# Side-chain substitutions in a minibinder against an SLT-domain transglycosylase

The target is a transglycosylase SLT domain-containing protein from Actinomycetota, and the sequence used here may represent one domain of it. The site spans several helices and loops and presents a mixture of charged groups, exposed backbone and nonpolar surface to an 86-residue minibinder. All structures and binding effects are computed from modelled interfaces rather than measured.

Target sequence: MRELTLPLQHDDVIRQQAAAKHLDPSLIAAVIYAESRFRNQESHAGALGLMQITPQTAHVIARLSGGTQFVIGDLSNPDINIRYGAYYLRYLLHRYHGNEVAALAAYNAGLHVVDRWGGSELDLGAIGFPETRAYVAEVFEKRQEYRDKYADELGIH

Starting binder sequence: MKKEELNDILEEAAHYKFKPSKESKKAYFEEIKKDFTEEDKEFMIENVEKVKLPLPPEELKTELGKKLQKQVEENKKDFVKILKED

Predicted complex (target, then binder):
């Protein structure tokens, strides 16, 4: 049976940002996969690049991180996009006390609905949108696949 | 609900990154609507036009900036429509 395609690009940036944000690099890769399949694209709703960052989210990240200057078009740059997405993922994990289900659900569906569904106590079954529940499940599945296939590239020991 | 919290929700709704279907945006707006009193809805309807795309004027003039602004205005319109439904 042929091995299924599991894309990986920008693994150097992923490693760097994972180290800087104290994140699992396979989690970042899995989120990129779930958001864009590693395709540098703009969504219908104006989410940009590999980690699908909106201008509003980028503005929040810039304010929180002390960053002051960026051009919105820079979010199509993989280095910048992954830096912003990794920051936001770290922020959400902190907000939800390390609850990865809640953080990933919020990454996909927004903070308010996640807080409504349980906040830091949210589990997969309590996610109110089937699409968001599927997104979270996909990220967990891909995180394991990225760990299994690309441990060396992602610097996982 | 506190006005600061309602403003945060307005920001999220106006900039909501939805999946390719109108159904997912509608589902999100209906879900957050469950938390609102009639006074909350009135506040948000009165203040939705204050929500801005947070870009400098020079970026708003670009083709990307114009597209993003159009998307924000569509979200505002759709959100207000949902808030006004019984």
């Amino acid at each position: 049976m042929r091995e299924l395609t599991l894309p990986l690009q920008h693994d150097d940036v992923i490693r760097q940002q994972a180290a800087a944000k104290h994140l699992d690099p396979s989690l970042i890769a899995a989120v990129i996969y779930a958001e864009s399949r590693f395709r540098n694209q703009e969504s219908h709703a104006g989410a940009l690049g590999l980690m699908q960052i909106t201008p509003q989210t980028a503005h929040v990240i810039a304010r929180l991180s002390g960053g002051t200057q960026f051009v919105i078009g820079d979010l199509s740059n993989p280095d910048i996009n992954i830096r912003y997405g990794a920051y936001y993922l770290r922020y959400l994990l902190h907000r939800y006390h390390g609850n990865e289900v809640a953080a990933l659900a919020a990454y996909n569906a927004g903070l308010h609905v996640v807080d409504r569904w349980g906040g830091s106590e949210l589990d997969l079954g309590a996610i109110g949108f089937p699409e968001t529940r599927a997104y979270v499940a996909e990220v967990f599945e891909k995180r394991q696949e990225y760990r299994d296939k690309y441990a060396d590239e992602l610097g996982i020991h | 609900m506190k006005k600061e919290e309602l403003n945060d929700i307005l920001e999220e709704a106006a900039h909501y990154k939805f999946k390719p279907s109108k159904e997912s945006k509608k589902a999100y707006f209906e879900e957050i609507k469950k938390d609102f009193t009639e006074e909350d809805k009135e506040f948000m309807i009165e203040n939705v036009e204050k929500v801005k795309l947070p870009l400098p004027p020079e970026e708003l003039k670009t083709e990307l900036g114009k597209k993003l602004q159009k998307q924000v205005e569509e979200n505002k319109k759709d959100f207000v429509k949902i808030l006004k439904e019984d």

In the starting model, binder helix 1 lies against target residues Gly110 to His112, and the following loop reaches target Glu35 and Ala45. Helix 2 covers target Val113, Arg116, Trp117 and Phe129, while later segments meet the surface around target Pro55 and Ile72.

Each step modifies the reference, meaning the best design so far, and is compared with it. Residues belong to the binder unless identified as the target's.

## Helix 2, helix 5 and the loop after helix 1

Step 1 applies D35Y to the starting design, in which Asp35 lies against target Arg116 and forms a salt bridge with it. Predicted binding is essentially unchanged, and the substitution is not kept. Tyr35 still contacts the arginine, but the salt bridges from positions 31 and 35 both disappear. New contacts of Ala27 with target Phe129 and Ile32 with target Val113 may offset that loss.

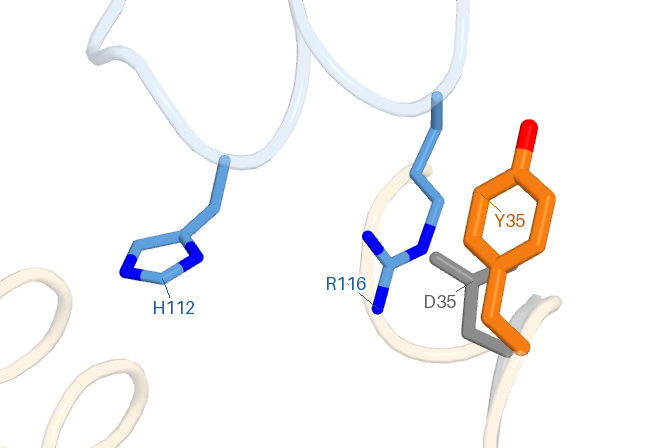
D35Y is shown near target His112 and Arg116, with the old side chain in gray, the new one in orange and target residues in blue. Here and below, any dashes link polar atoms that lie close in one sampled model; the text follows the consensus of the predictions, so the two can differ.

Step 2 combines P20K and Q71A. Pro20, in the loop, has no stable target partner, and Gln71, in helix 5, rests on target Ala45. The pair is predicted to strengthen binding and becomes the reference. Ala71 keeps that contact, Lys20 grazes target Glu131, Tyr16 gains a hydrogen bond to the backbone of target Ala109, and Ala27 meets target Phe129. Removing the proline may let the loop settle more closely, although neither substitution is tested alone.

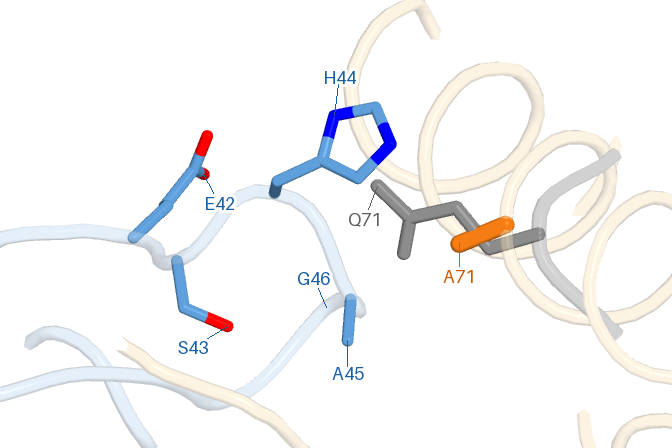
Q71A is shown beside target residues Glu42 to Gly46.

Step 3 introduces Y28Q in helix 2, where the tyrosine contacts target Val113 and Phe129. The predicted effect is negative, so Tyr28 stays. Gln28 reaches only the phenylalanine, and Ala27 and Glu31 also lose packing on this patch, although Ile32 gains some. A flexible, polar amide probably covers the nonpolar surface less well than an aromatic ring.

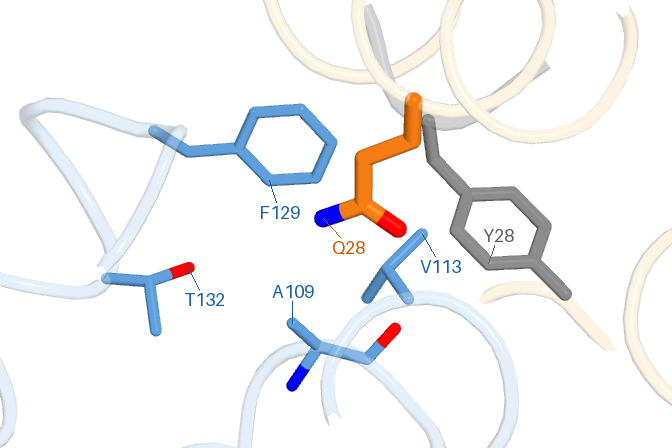
Y28Q is shown with target Ala109, Val113, Phe129 and Thr132.

Step 4 pairs K17L with A27F. Lys17, in the loop, forms a salt bridge with target Glu35, contacts target Ala47 and Thr54, and hydrogen-bonds to the backbone of target Gln52. Ala27, in helix 2, touches target Phe129. The combination is computed to be unfavorable and is set aside. Leu17 retains only target Thr54, Phe27 spans target Phe129 and Pro130, and Ala71 loses target Ala45. Losing the lysine's polar interactions plausibly outweighs the extra aromatic contact, but the two effects are not separated.

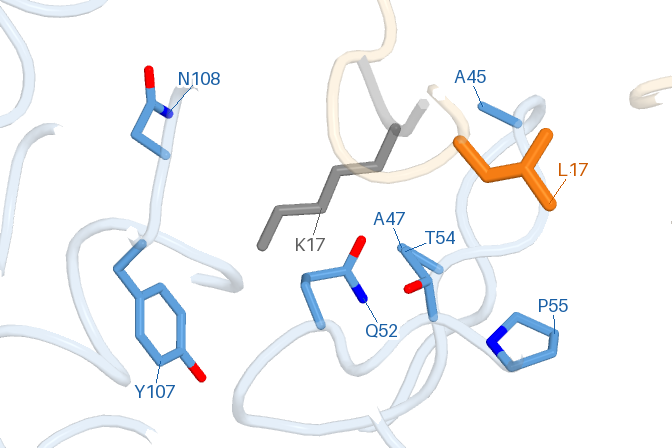
K17L is shown with target residues including Ala47, Gln52, Thr54 and Tyr107.

In step 5, K17Y replaces the same salt-bridging lysine, and I32K replaces a helix 2 residue in marginal contact with target His112 and Val113. Together they are predicted to weaken binding greatly, and the reference is retained. The variant cannot be placed reliably on the target, so its contacts are unknown. Tyrosine cannot supply the charge that pairs with target Glu35, and a lysine at position 32 might disturb helix packing. Either could contribute.

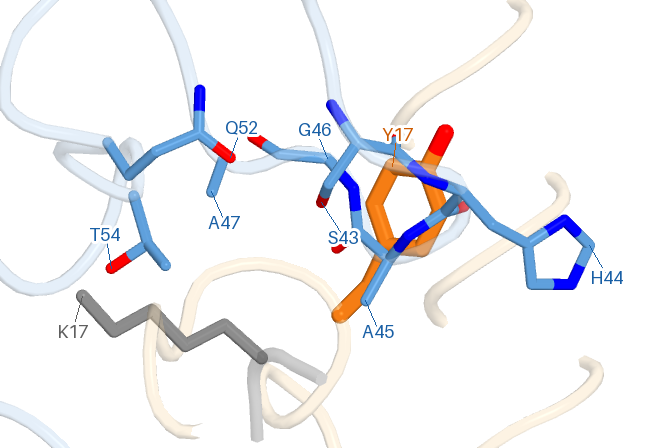
K17Y is shown with the variant laid onto the earlier design's pose, near target residues including Ala47, Gln52 and Thr54.

Step 6 makes E74H at a helix 5 position with no persistent target contact. The predicted effect is neutral, and Glu74 remains. His74 also finds no steady partner, consistent with a position that contributes little to the interface.

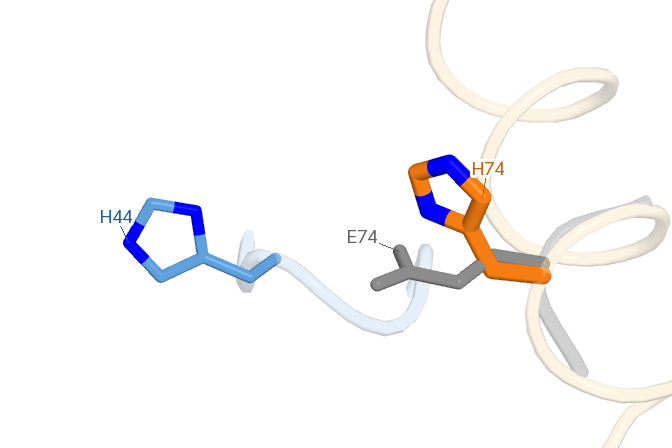
E74H is shown with target His44.

Step 7 places Y28F and E31F in helix 2. Both original residues contact target Val113 and Phe129. Glu31 also lies against target Arg116 and Trp117, forming a salt bridge with the first and a hydrogen bond with the second. The pair is predicted to diminish binding and is not adopted. The phenylalanines keep the same packing partners, but the polar bonds at position 31 vanish and Tyr16 loses its hold on target Ala109. This edge of the patch seems to need polar complementarity as well as coverage, though loss of the Tyr28 hydroxyl may also matter.

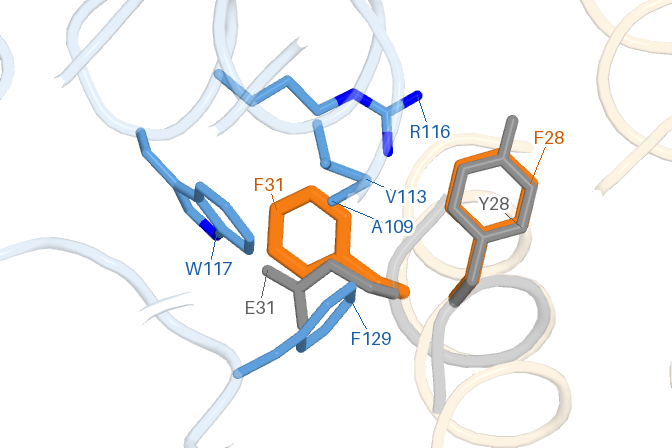
Y28F and E31F are shown with target Ala109, Val113, Arg116, Trp117 and Phe129.

Step 8 alters the loop with F18L and K20P, the latter restoring the starting residue. In the reference, Phe18 sits on target Ala45 and Lys20 only brushes target Glu131. The computed result is strongly unfavorable, and both substitutions are discarded. Neither new residue holds a target contact, Tyr16 loses its interactions with target Ala109, and Lys17 loses target Ala47. A smaller side chain at 18, a more constrained backbone at 20, or both may unseat the loop.

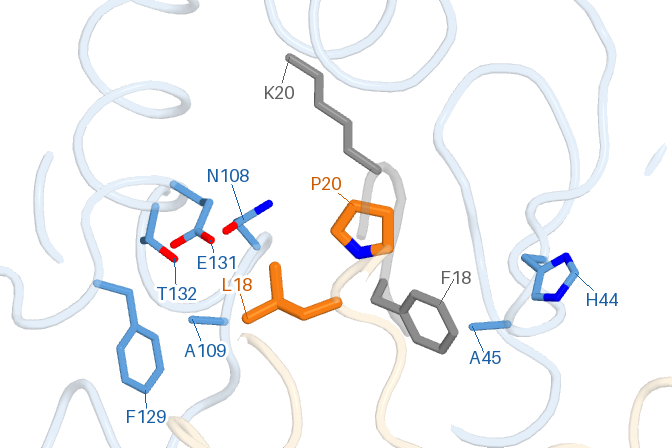
F18L and K20P are shown with target residues including His44, Ala45, Ala109 and Glu131.

## The helix 2 surface near target Glu131

Step 9 introduces S24R, replacing a serine that scarcely reaches target Glu131. This substitution is predicted to boost binding and is carried forward with P20K and Q71A. Arg24 hydrogen-bonds to the backbone and side chain of target Asn108 and to target Thr132, and it lies against target Phe129. Glu12 also gains packing on target Leu111. Arginine's length probably lets it cross a gap that serine cannot, bringing several hydrogen-bond donors to a polar part of the site.

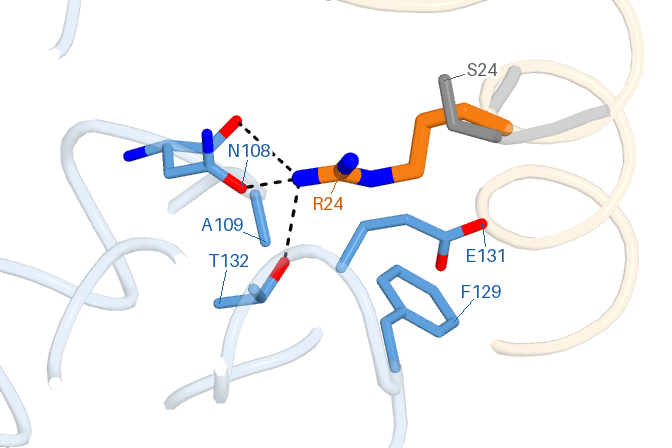
S24R is shown with target Asn108, Ala109, Phe129, Glu131 and Thr132.

## Helix 1, the adjoining loop and their helix 2 neighbors

Step 10 combines I9L and E11Q in helix 1, where Ile9 rests on target His112 and Glu11 lightly touches target Gln56. Binding is predicted to stay about the same, and neither is kept. Leu9 and Gln11 reproduce those contacts, while Glu12 loses its packing on target Leu111 and Glu31 loses a backbone hydrogen bond to target Arg116. Both replacements preserve size, which may explain the tolerance.

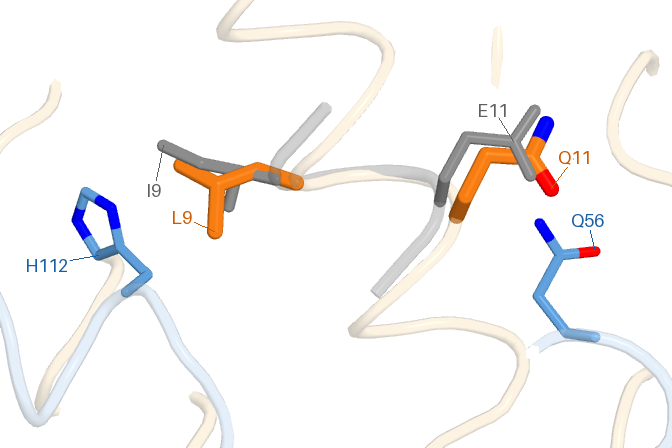
I9L and E11Q are shown with target Gln56 and His112.

Step 11 makes E5K in helix 1 and K19G in the loop. Glu5 has no steady partner, and Lys19 makes only glancing contact with target Glu35 and Asn108. The predicted effect is positive, and this variant becomes the reference. Neither new residue contacts the target consistently, and the only gain is packing of Arg24 on target Asn108, so the contacts explain little. Glycine's backbone freedom or the redistribution of charge may be responsible.

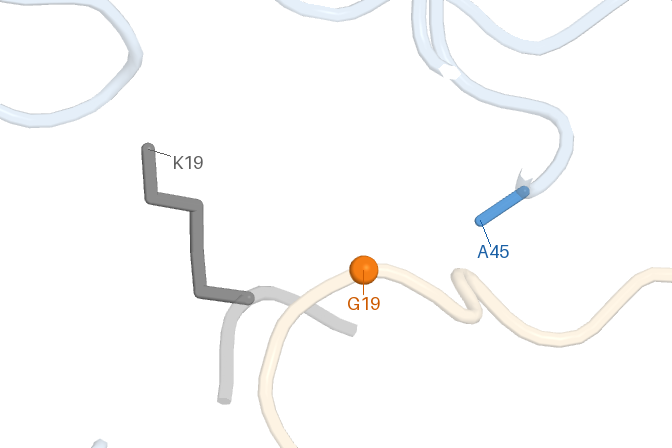
K19G is shown near target Ala45, with the old binder laid onto the new pose.

In step 12, H15N replaces the helix 1 histidine that lies against target Gln56. The substitution is predicted to weaken binding, so His15 is retained. Asn15 has the same partner, but contacts are lost between Phe18 and target His44, Arg24 and target Asn108, and Ala71 and target Ala45. The larger imidazole ring may help set the binder's position across the site.

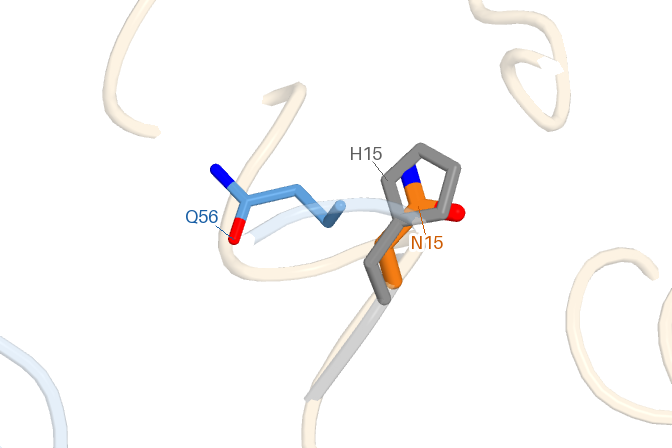
H15N is shown with target Gln56.

Step 13 applies K20N to the loop lysine that skims target Glu131. No appreciable change in binding is predicted, and Lys20 stays. Asn20 contacts target His44, Phe18 trades target His44 and Ala45 for target Asn108, and Tyr16 loses packing on target Ala109. A positive charge at position 20 therefore appears dispensable. Any contribution of this position in steps 2 and 8 more likely reflects the absence or presence of proline.

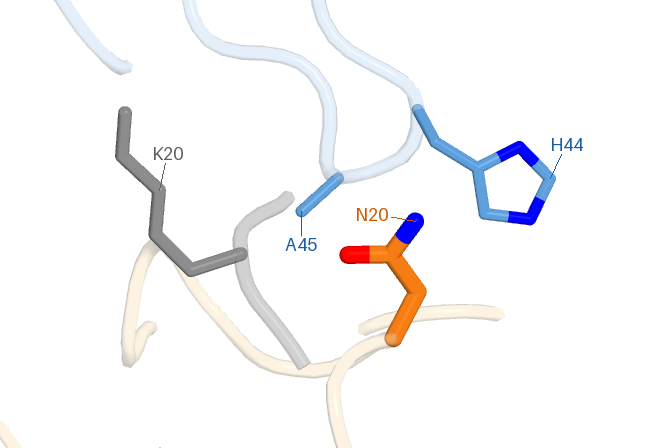
K20N is shown near target His44 and Ala45, with the old binder laid onto the new pose.

Step 14 joins Y16N in the loop with K34S in helix 2. Tyr16 rests on target Ala109 and hydrogen-bonds to its backbone, while Lys34 touches the like-charged target Arg116. The pair is predicted to diminish binding sharply and is rejected. Ser34 gains a hydrogen bond to the arginine, but Asn16 only grazes target Ala45, Asn108 and Ala109. Ile9 and Phe18 lose their packing as Ile32 meets target His112 and Val113. Because the change at 34 looks locally benign, loss of the tyrosine is the likelier cause, though it is not isolated.

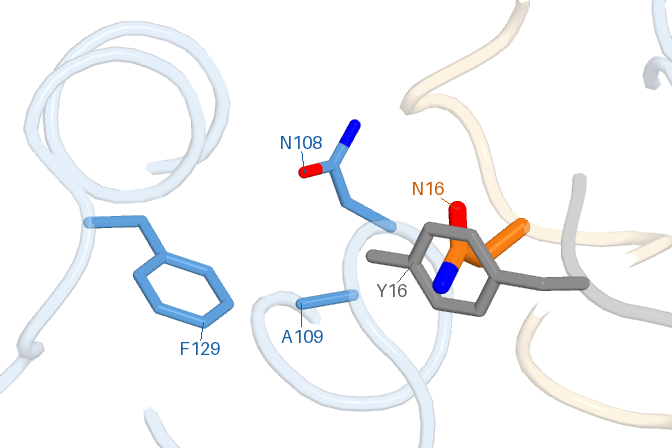
Y16N is shown with target Asn108, Ala109 and Phe129.

Step 15 combines K17P and A27R. In the current reference, Lys17 pairs with target Glu35, touches target Thr54 and hydrogen-bonds to the backbone of target Tyr107, while Ala27 contacts target Phe129. The variant is computed to be unfavorable, leaving the reference in place. Pro17 keeps only the threonine contact. Arg27 retains its packing and adds a salt bridge to target Glu131, but Arg24 loses target Phe129 and Thr132, and Phe18 loses target His44. The cost may come from removing the lysine, constraining the loop or crowding two arginines onto one patch.

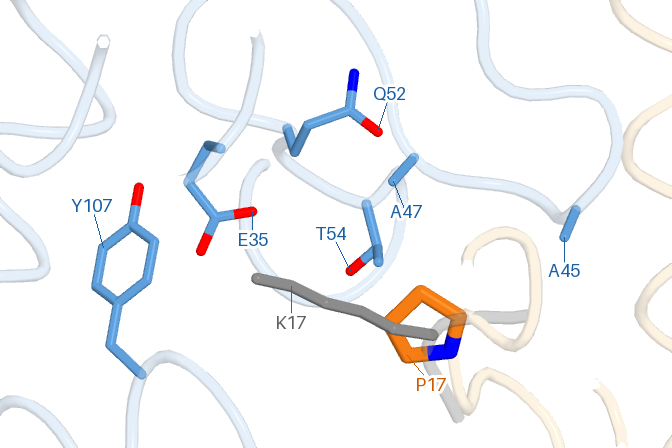
K17P is shown with target residues including Glu35, Gln52, Thr54 and Tyr107.

## The whole interface

The best design is the reference established in step 11, carrying E5K, K19G, P20K, S24R and Q71A. Together these are predicted to strengthen binding greatly over the start, and the interface is modelled with confidence.

Final binder sequence: MKKEKLNDILEEAAHYKFGKSKERKKAYFEEIKKDFTEEDKEFMIENVEKVKLPLPPEELKTELGKKLQKAVEENKKDFVKILKED

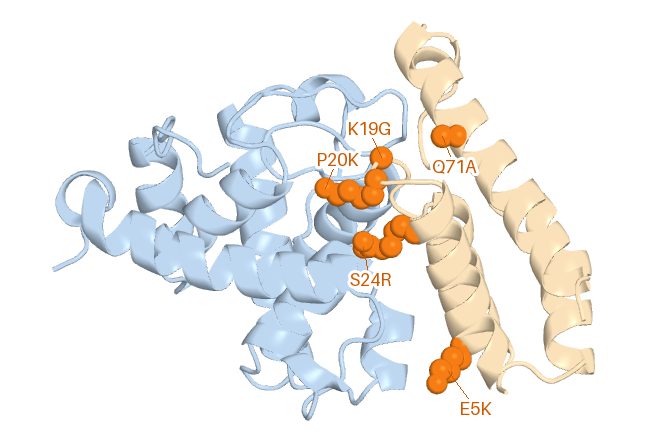
The final complex is shown with the target in pale blue, the binder in pale orange and the side chains that differ from the start as orange spheres.

On helix 2, the predictions favor a long hydrogen-bond donor at position 24, where arginine engages target Asn108 and Thr132 and, in the final model, forms a salt bridge with target Glu131. They also favor an aromatic ring at 28 over target Val113 and Phe129 and, on helix 1, histidine over asparagine at 15 beside target Gln56. Single substitutions support each of these preferences.

Paired substitutions suggest, less directly, keeping tyrosine at 16 against target Ala109, lysine at 17 for target Glu35, phenylalanine at 18 near target His44 and Ala45, and glutamate at 31 for target Arg116 and Trp117. Lys5 and Gly19 are favored together, as are Lys20 and Ala71. Glu12, bonded to the backbone of target Leu111 and His112, and the leucines around target Pro55 and Ile72 also carry the modelled interface, but remain untested.

Positions 9, 11, 35 and 74 tolerate the replacements tried without predicted gain. The predictions disfavor designs that put proline at 17 or 20, shrink the interfacial rings, or exchange the charges at 17 and 31 for uncharged side chains, even when a new contact appears elsewhere.